# Exploring a minibinder interface with an S9 peptidase

Our target is an Acidobacteriota bacterium protein containing a peptidase S9 prolyl oligopeptidase catalytic domain: MKGYAQFYDDYLVQKKTPGEIIKAKPGLASLWYDEPDHQYGRPASFYFQLEDLDLLSAWSKVDVPVLTIHGEYDWIMSDEDHKIIANIANKHRPGMGTFVELKKTNHLLYTYDTPEEAFKGAPSGYYNPAATSAVLDFLRNQQ

Our starting design is a 69-residue minibinder: MSKKKERKSYIVLVGLRGPPLKIIIDEEGKISIRPAMPGIDEIDDYISKNYKLDPAQEILKKEIEEATR

The two are predicted to dock like this:
């Protein structure tokens, strides 16, 4: 968790490519699964420019606790943005940002045995109650 | 005179498919959940009135409401 926040701070705040980060800190190599100078087929510079947009500035002005939840098998949405948003909240007020990944869970919060079943929405899926627990635990921890 | 409890809010982002959810706990401890746009009040008001939650957000909202009754 802490190494991942450090990686994205180096990447999007310090504007170093993933390849540069890994060259300087080889122990972080396992945190990056894409190309050394591209993410999702776009050059790293695209994401440097996206970081300058007002959206992340708007998130930095949020003064209430933030929980971000991403399913492991959610192929539609990126988990990186969820982690960045939680990290922004934490950097301004420690403890305000929480990121939770739900294992074997798709974008509808349903659990499947395999990614293929999750992509198809197979009949074997069922609602993952860990999503509910994550929210309730988050509310409890903010007391 | 008893100590006043504060109304509190929290943001929950469940994927990036729909708007974030705002969870509000009022002075009596009652929970309400609505779509939100954090940090921009005018757009937040528009979103709360006009945006539908996606199916996953509706399920999560129902589960939280049931668990906190």

The site has a strand at its center: the binder's first strand pairs with the backbone of target Pro65, Leu67 and Ile69. On one side, binder loops meet target Trp59. On the other, the binder's second helix covers a hydrophobic patch including target Leu109, Val135 and Leu136.

Every structure and binding change here is computed, not measured. Each trial makes substitutions in the best binder so far, the incumbent, and only improvements carry forward.

## Trial 1

Predicted binding by the Thr68 to Tyr variant resembles the incumbent's. On the second helix, threonine grazes target Leu136, while tyrosine rests against both Leu136 and Leu139. Other contacts come and go, and the added packing brings no net benefit.

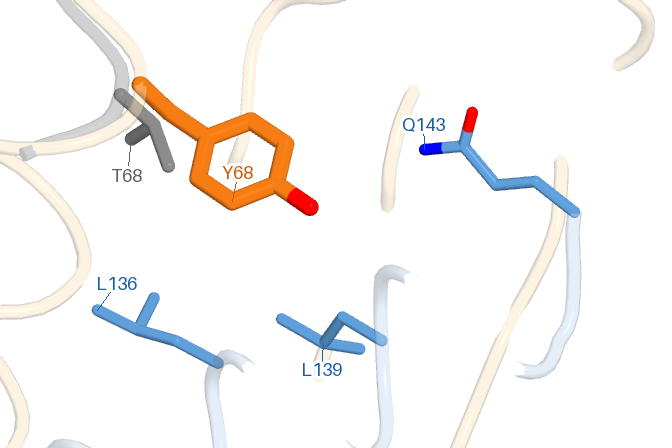
Thr68 to Tyr near target Leu136 and Leu139, with the old binder overlaid on the new pose (old side chain gray, new orange, target blue). In every panel, a dashed line is a polar contact in that particular model; only those that persist from model to model count as bonds in the text.

## Trial 2

Pro20 to Phe and Leu60 to Val, applied together, yield a looser predicted binder. Loop position 20 keeps its contact with target Trp59, but the shorter valine on the second helix loses leucine's packing against target Leu109, Ala131 and Val135. Binder Gly15 also loses its hydrogen bonds. Lost reach may matter, though we cannot separate the substitutions.

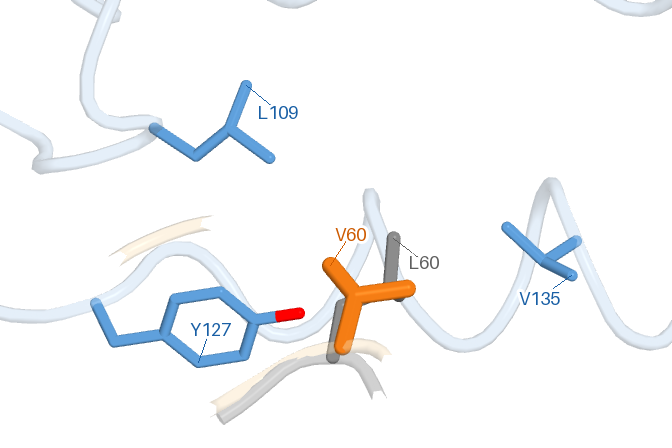
Leu60 to Val near target Leu109, Tyr127 and Val135, with the old binder overlaid on the new pose.

## Trial 3

Following Ile11 to Ala, the complex shows impaired predicted binding. This strand position keeps its backbone hydrogen bonds and still meets target Trp59, but loses target Val66. Isoleucine's bulk apparently adds something beyond strand pairing.

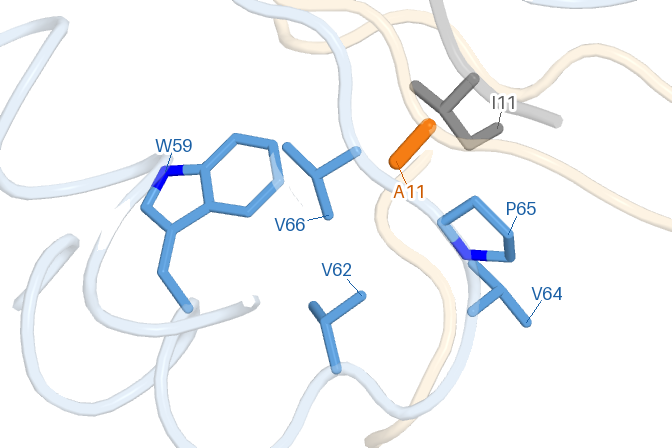
Ile11 to Ala near target Trp59, Pro65 and Val66.

## Trial 4

Let's talk about Val12 to Phe. It hurts predicted binding greatly. On the first strand, valine nestles against target Leu67 and Val135, whereas phenylalanine only skims Leu67, and a backbone hydrogen bond to target Ile69 disappears nearby. The ring is probably too large for this space.

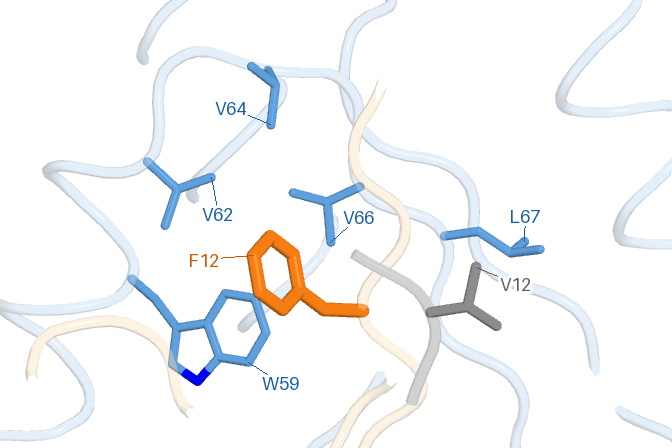
Val12 to Phe near target Trp59, Val66 and Leu67, with the old binder overlaid on the new pose.

## Trial 5

For this binder, Ser9 to Glu with Leu16 to Asn helps predicted binding. Strand position 9 remains at the fringe of target Val64 and Pro65. In the loop, asparagine settles against target Met77, which leucine hardly reaches. That may contribute, but neither substitution is tested alone. Both enter the incumbent.

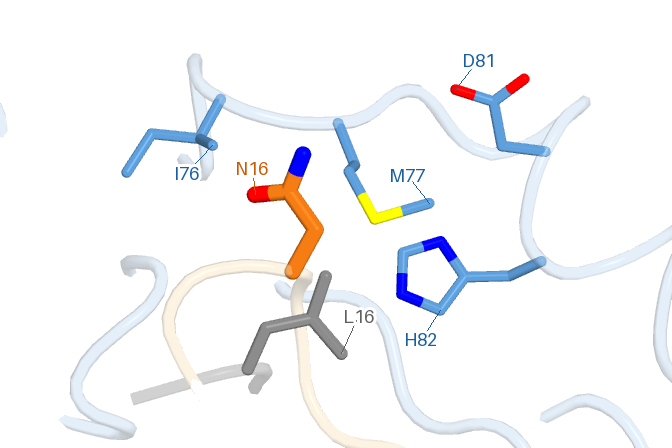
Leu16 to Asn near target Ile76, Met77 and His82.

## Trial 6

The Val14 to Leu variant is predicted to bind much like the incumbent. Both side chains contact target Leu109, so this loop position seems to accept an extra carbon without profiting.

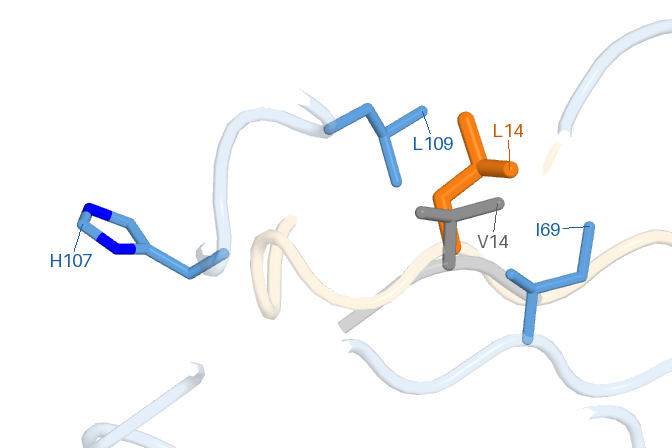
Val14 to Leu near target Ile69, His107 and Leu109.

## Trial 7

Leu60 to Ile and Ile64 to Arg yield a far looser predicted binder. In the incumbent, these helix positions cover target Thr132, Val135 and Leu136. The variant cannot be placed reliably, so its contacts are unknown. Charge against a hydrophobic patch is one plausible cause, and altered branching at position 60 is another.

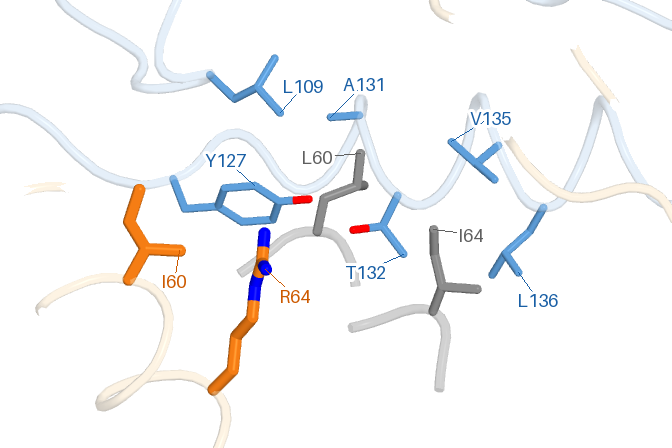
Leu60 to Ile and Ile64 to Arg, overlaid on the earlier pose, near target Thr132, Val135 and Leu136.

## Trial 8

Following Ile64 to Leu, modelled binding is essentially unchanged. Both isomers lie against target Val135 and Leu136, suggesting that this position tolerates different hydrophobic shapes.

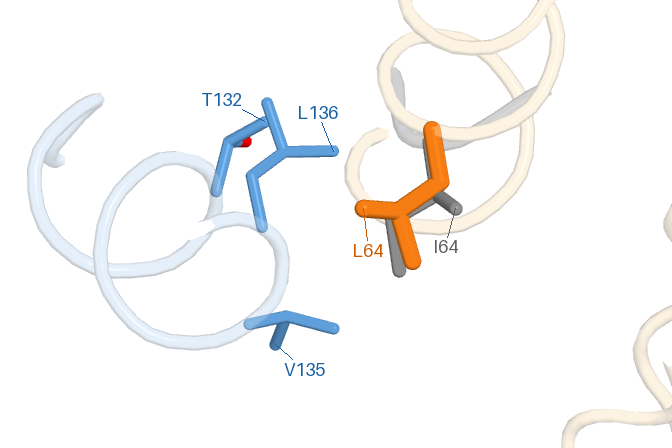
Ile64 to Leu near target Thr132, Val135 and Leu136.

## Trial 9

Let's turn to Val12 to Asn. It hurts predicted binding. Valine's packing against target Leu67 and Val135 dwindles to glancing contact. A polar amide probably suits these nonpolar neighbors poorly, so alongside the phenylalanine result, both size and chemistry appear to matter.

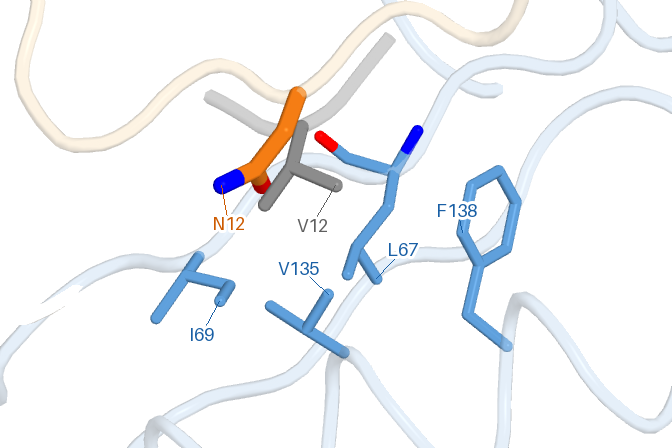
Val12 to Asn near target Leu67, Ile69 and Val135.

## Trial 10

For this binder, Asn16 to Asp is predicted to be binding-neutral. The loop residue leaves target Met77 for Tyr40, Ile76 and His107, forming a hydrogen bond to that tyrosine. New contacts need not make a better design.

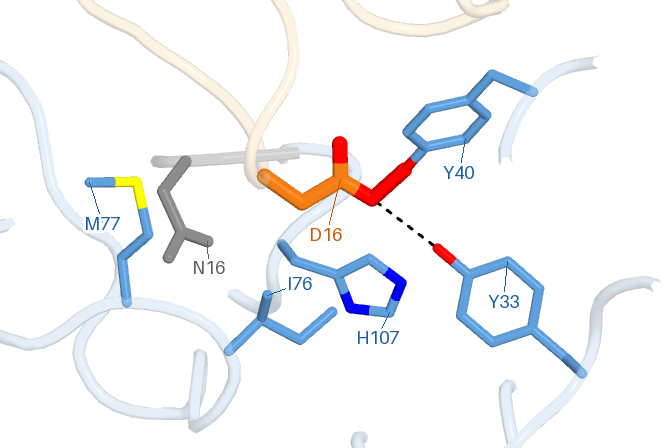
Asn16 to Asp near target Tyr40, Ile76, Met77 and His107.

## Trial 11

Predicted binding with Tyr10 to Ile and Val12 to Phe trails the incumbent's. The strand's tyrosine spans target Pro65, Phe138, Leu139 and Gln142, while isoleucine merely brushes Pro65. Phenylalanine again scarcely meets target Leu67, and the binder shifts. Since Val12 to Phe is harmful alone in trial 4, we cannot assign position 10 its share.

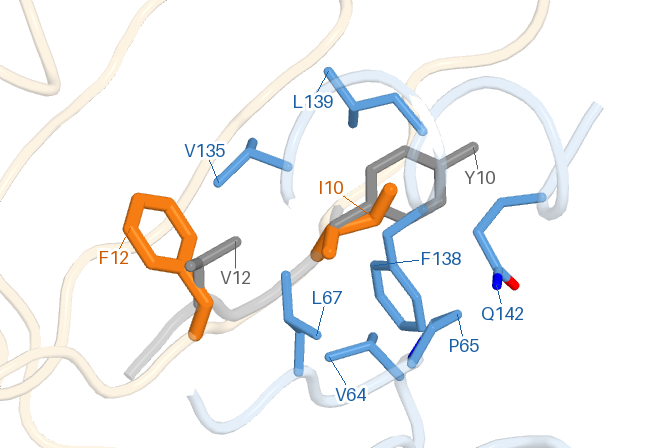
Tyr10 to Ile and Val12 to Phe near target Pro65, Leu67, Val135 and Phe138.

## Trial 12

Asn16 to Ile yields a binder predicted to be about equivalent to the incumbent. Contact moves from target Met77 to His107. Amide, acidic and hydrophobic side chains fare similarly here, perhaps because the loop can find different partners.

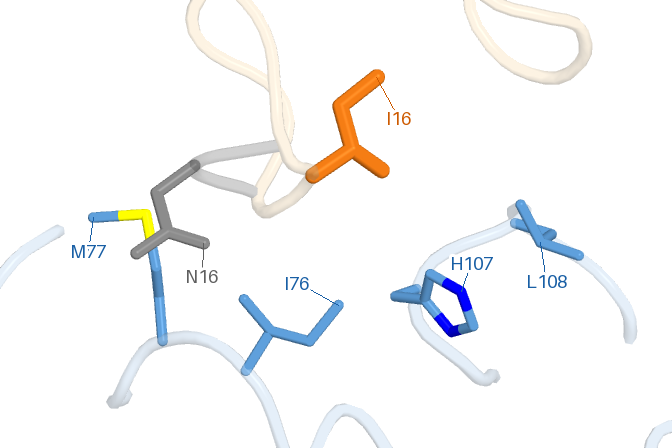
Asn16 to Ile near target Met77 and His107.

## Trial 13

Following Pro19 to Ile, the complex shows improved predicted binding. Proline has no consistent partner, whereas isoleucine reaches from the loop to target Leu50. The gain plausibly comes from burying hydrophobic surface, though removing proline may also free the backbone. Ile19 joins the incumbent.

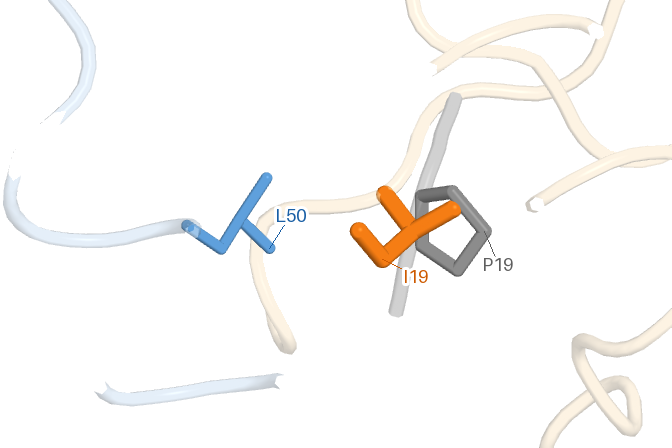
Pro19 to Ile near target Leu50.

## Trial 14

Let's consider binder Leu53 to Asp. It hurts predicted binding. Neither loop residue makes lasting contact with the target, so the contacts leave this loss unexplained.

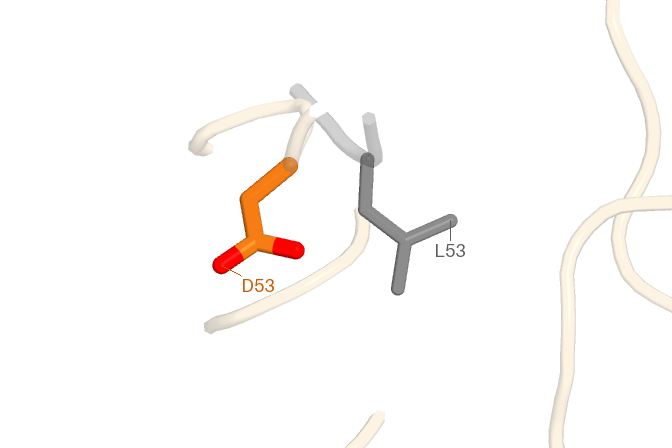
Leu53 to Asp, with no target residue close enough to draw.

## Trial 15

For this binder, Ala36 to Ser is neutral for predicted binding. This loop position has no stable target partner, with or without the hydroxyl.

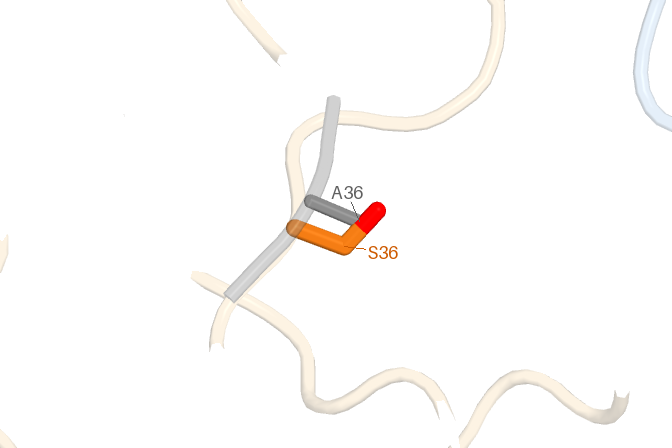
Ala36 to Ser, with no target residue nearby.

## Trial 16

Predicted binding with Tyr10 to Leu and Gly39 to Ile falls behind the incumbent's. Leucine retains tyrosine's partners. In the loop, glycine's faint contacts give way to packing against target Leu53, Ala58 and Trp59, but binder Ile40 loses its hold on target Ala58. Losing either the aromatic ring or glycine's flexibility could be responsible.

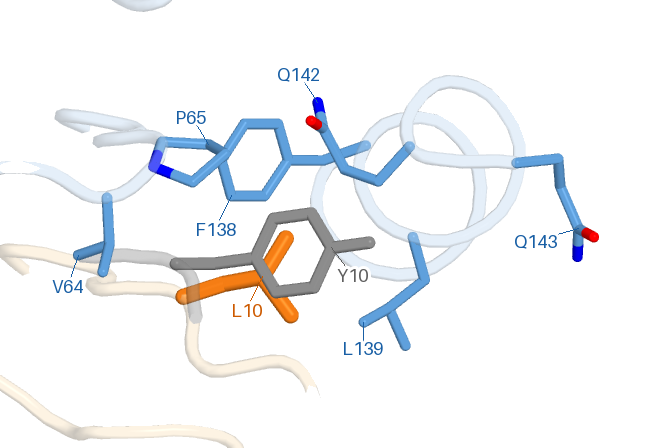
Tyr10 to Leu near target Pro65, Phe138, Leu139 and Gln142.

## Trial 17

Leu13 to Asn and Gly18 to Val yield a binder expected to roughly match the incumbent. Position 13 preserves its strand pairing and contact with target Thr68, but loses target His82. Where the loop's glycine only grazes target Met77, valine engages target Leu50 and Leu55. A loss and a gain may cancel.

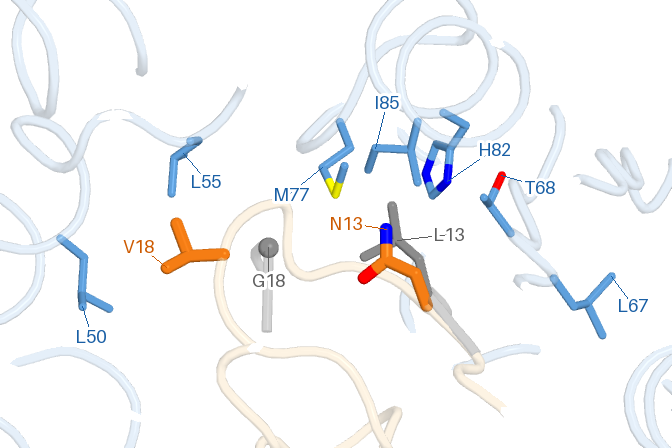
Leu13 to Asn and Gly18 to Val near target Leu50, Leu55, Thr68 and His82.

## Trial 18

Following Pro38 to Phe, the complex shows impaired predicted binding. This loop residue gives up target Trp59 and Val62 for Leu55, and the binder's second helix loses some contacts. Compact proline seems the better fit beside the tryptophan.

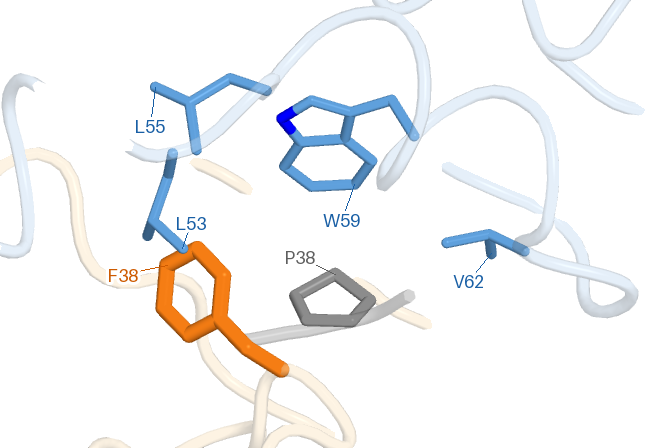
Pro38 to Phe near target Leu55, Trp59 and Val62.

## The resulting design

The best predicted binder comes from trial 13 and carries Ser9 to Glu, Leu16 to Asn and Pro19 to Ile: MSKKKERKEYIVLVGNRGIPLKIIIDEEGKISIRPAMPGIDEIDDYISKNYKLDPAQEILKKEIEEATR

Its interface is modelled with confidence, and here binder Asn16 forms hydrogen bonds to target Asp74 and His82.

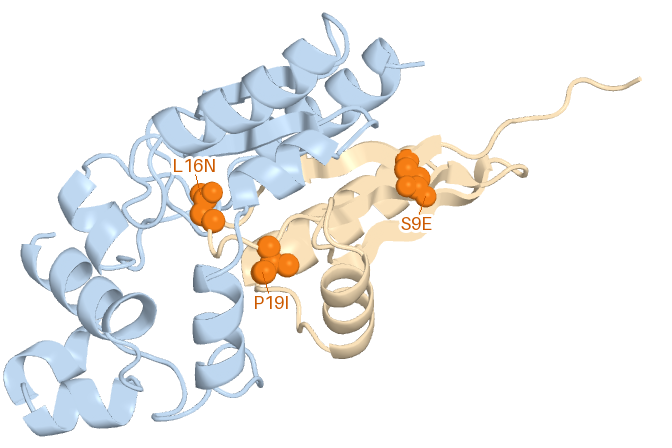
The whole complex, with the target pale blue, the binder pale orange and the substituted side chains as orange spheres.

## What does this target want?

The predictions favor a binder strand paired with target Pro65 through Ile69 and supported by fitted side chains. Binder Ile11 supplies hydrophobic bulk, and Val12 supplies a small nonpolar group against target Leu67 and Val135. Binder Tyr10 makes broad contacts, though the need for its ring is never tested alone.

On the binder's second helix, they favor keeping leucine at 60 and isoleucine or leucine at 64. In its loops, they favor Pro38 beside target Trp59, and Ile19 reaching target Leu50. Binder position 16 accepts varied chemistry, while extra bulk at 14 or 68 gains nothing.

They argue against shrinking binder position 11, putting a large or polar residue at 12, or introducing phenylalanine at 38 or aspartate at 53. Valine or isoleucine at 60, arginine at 64 and isoleucine at 39 also warrant caution, although that evidence comes only from paired substitutions.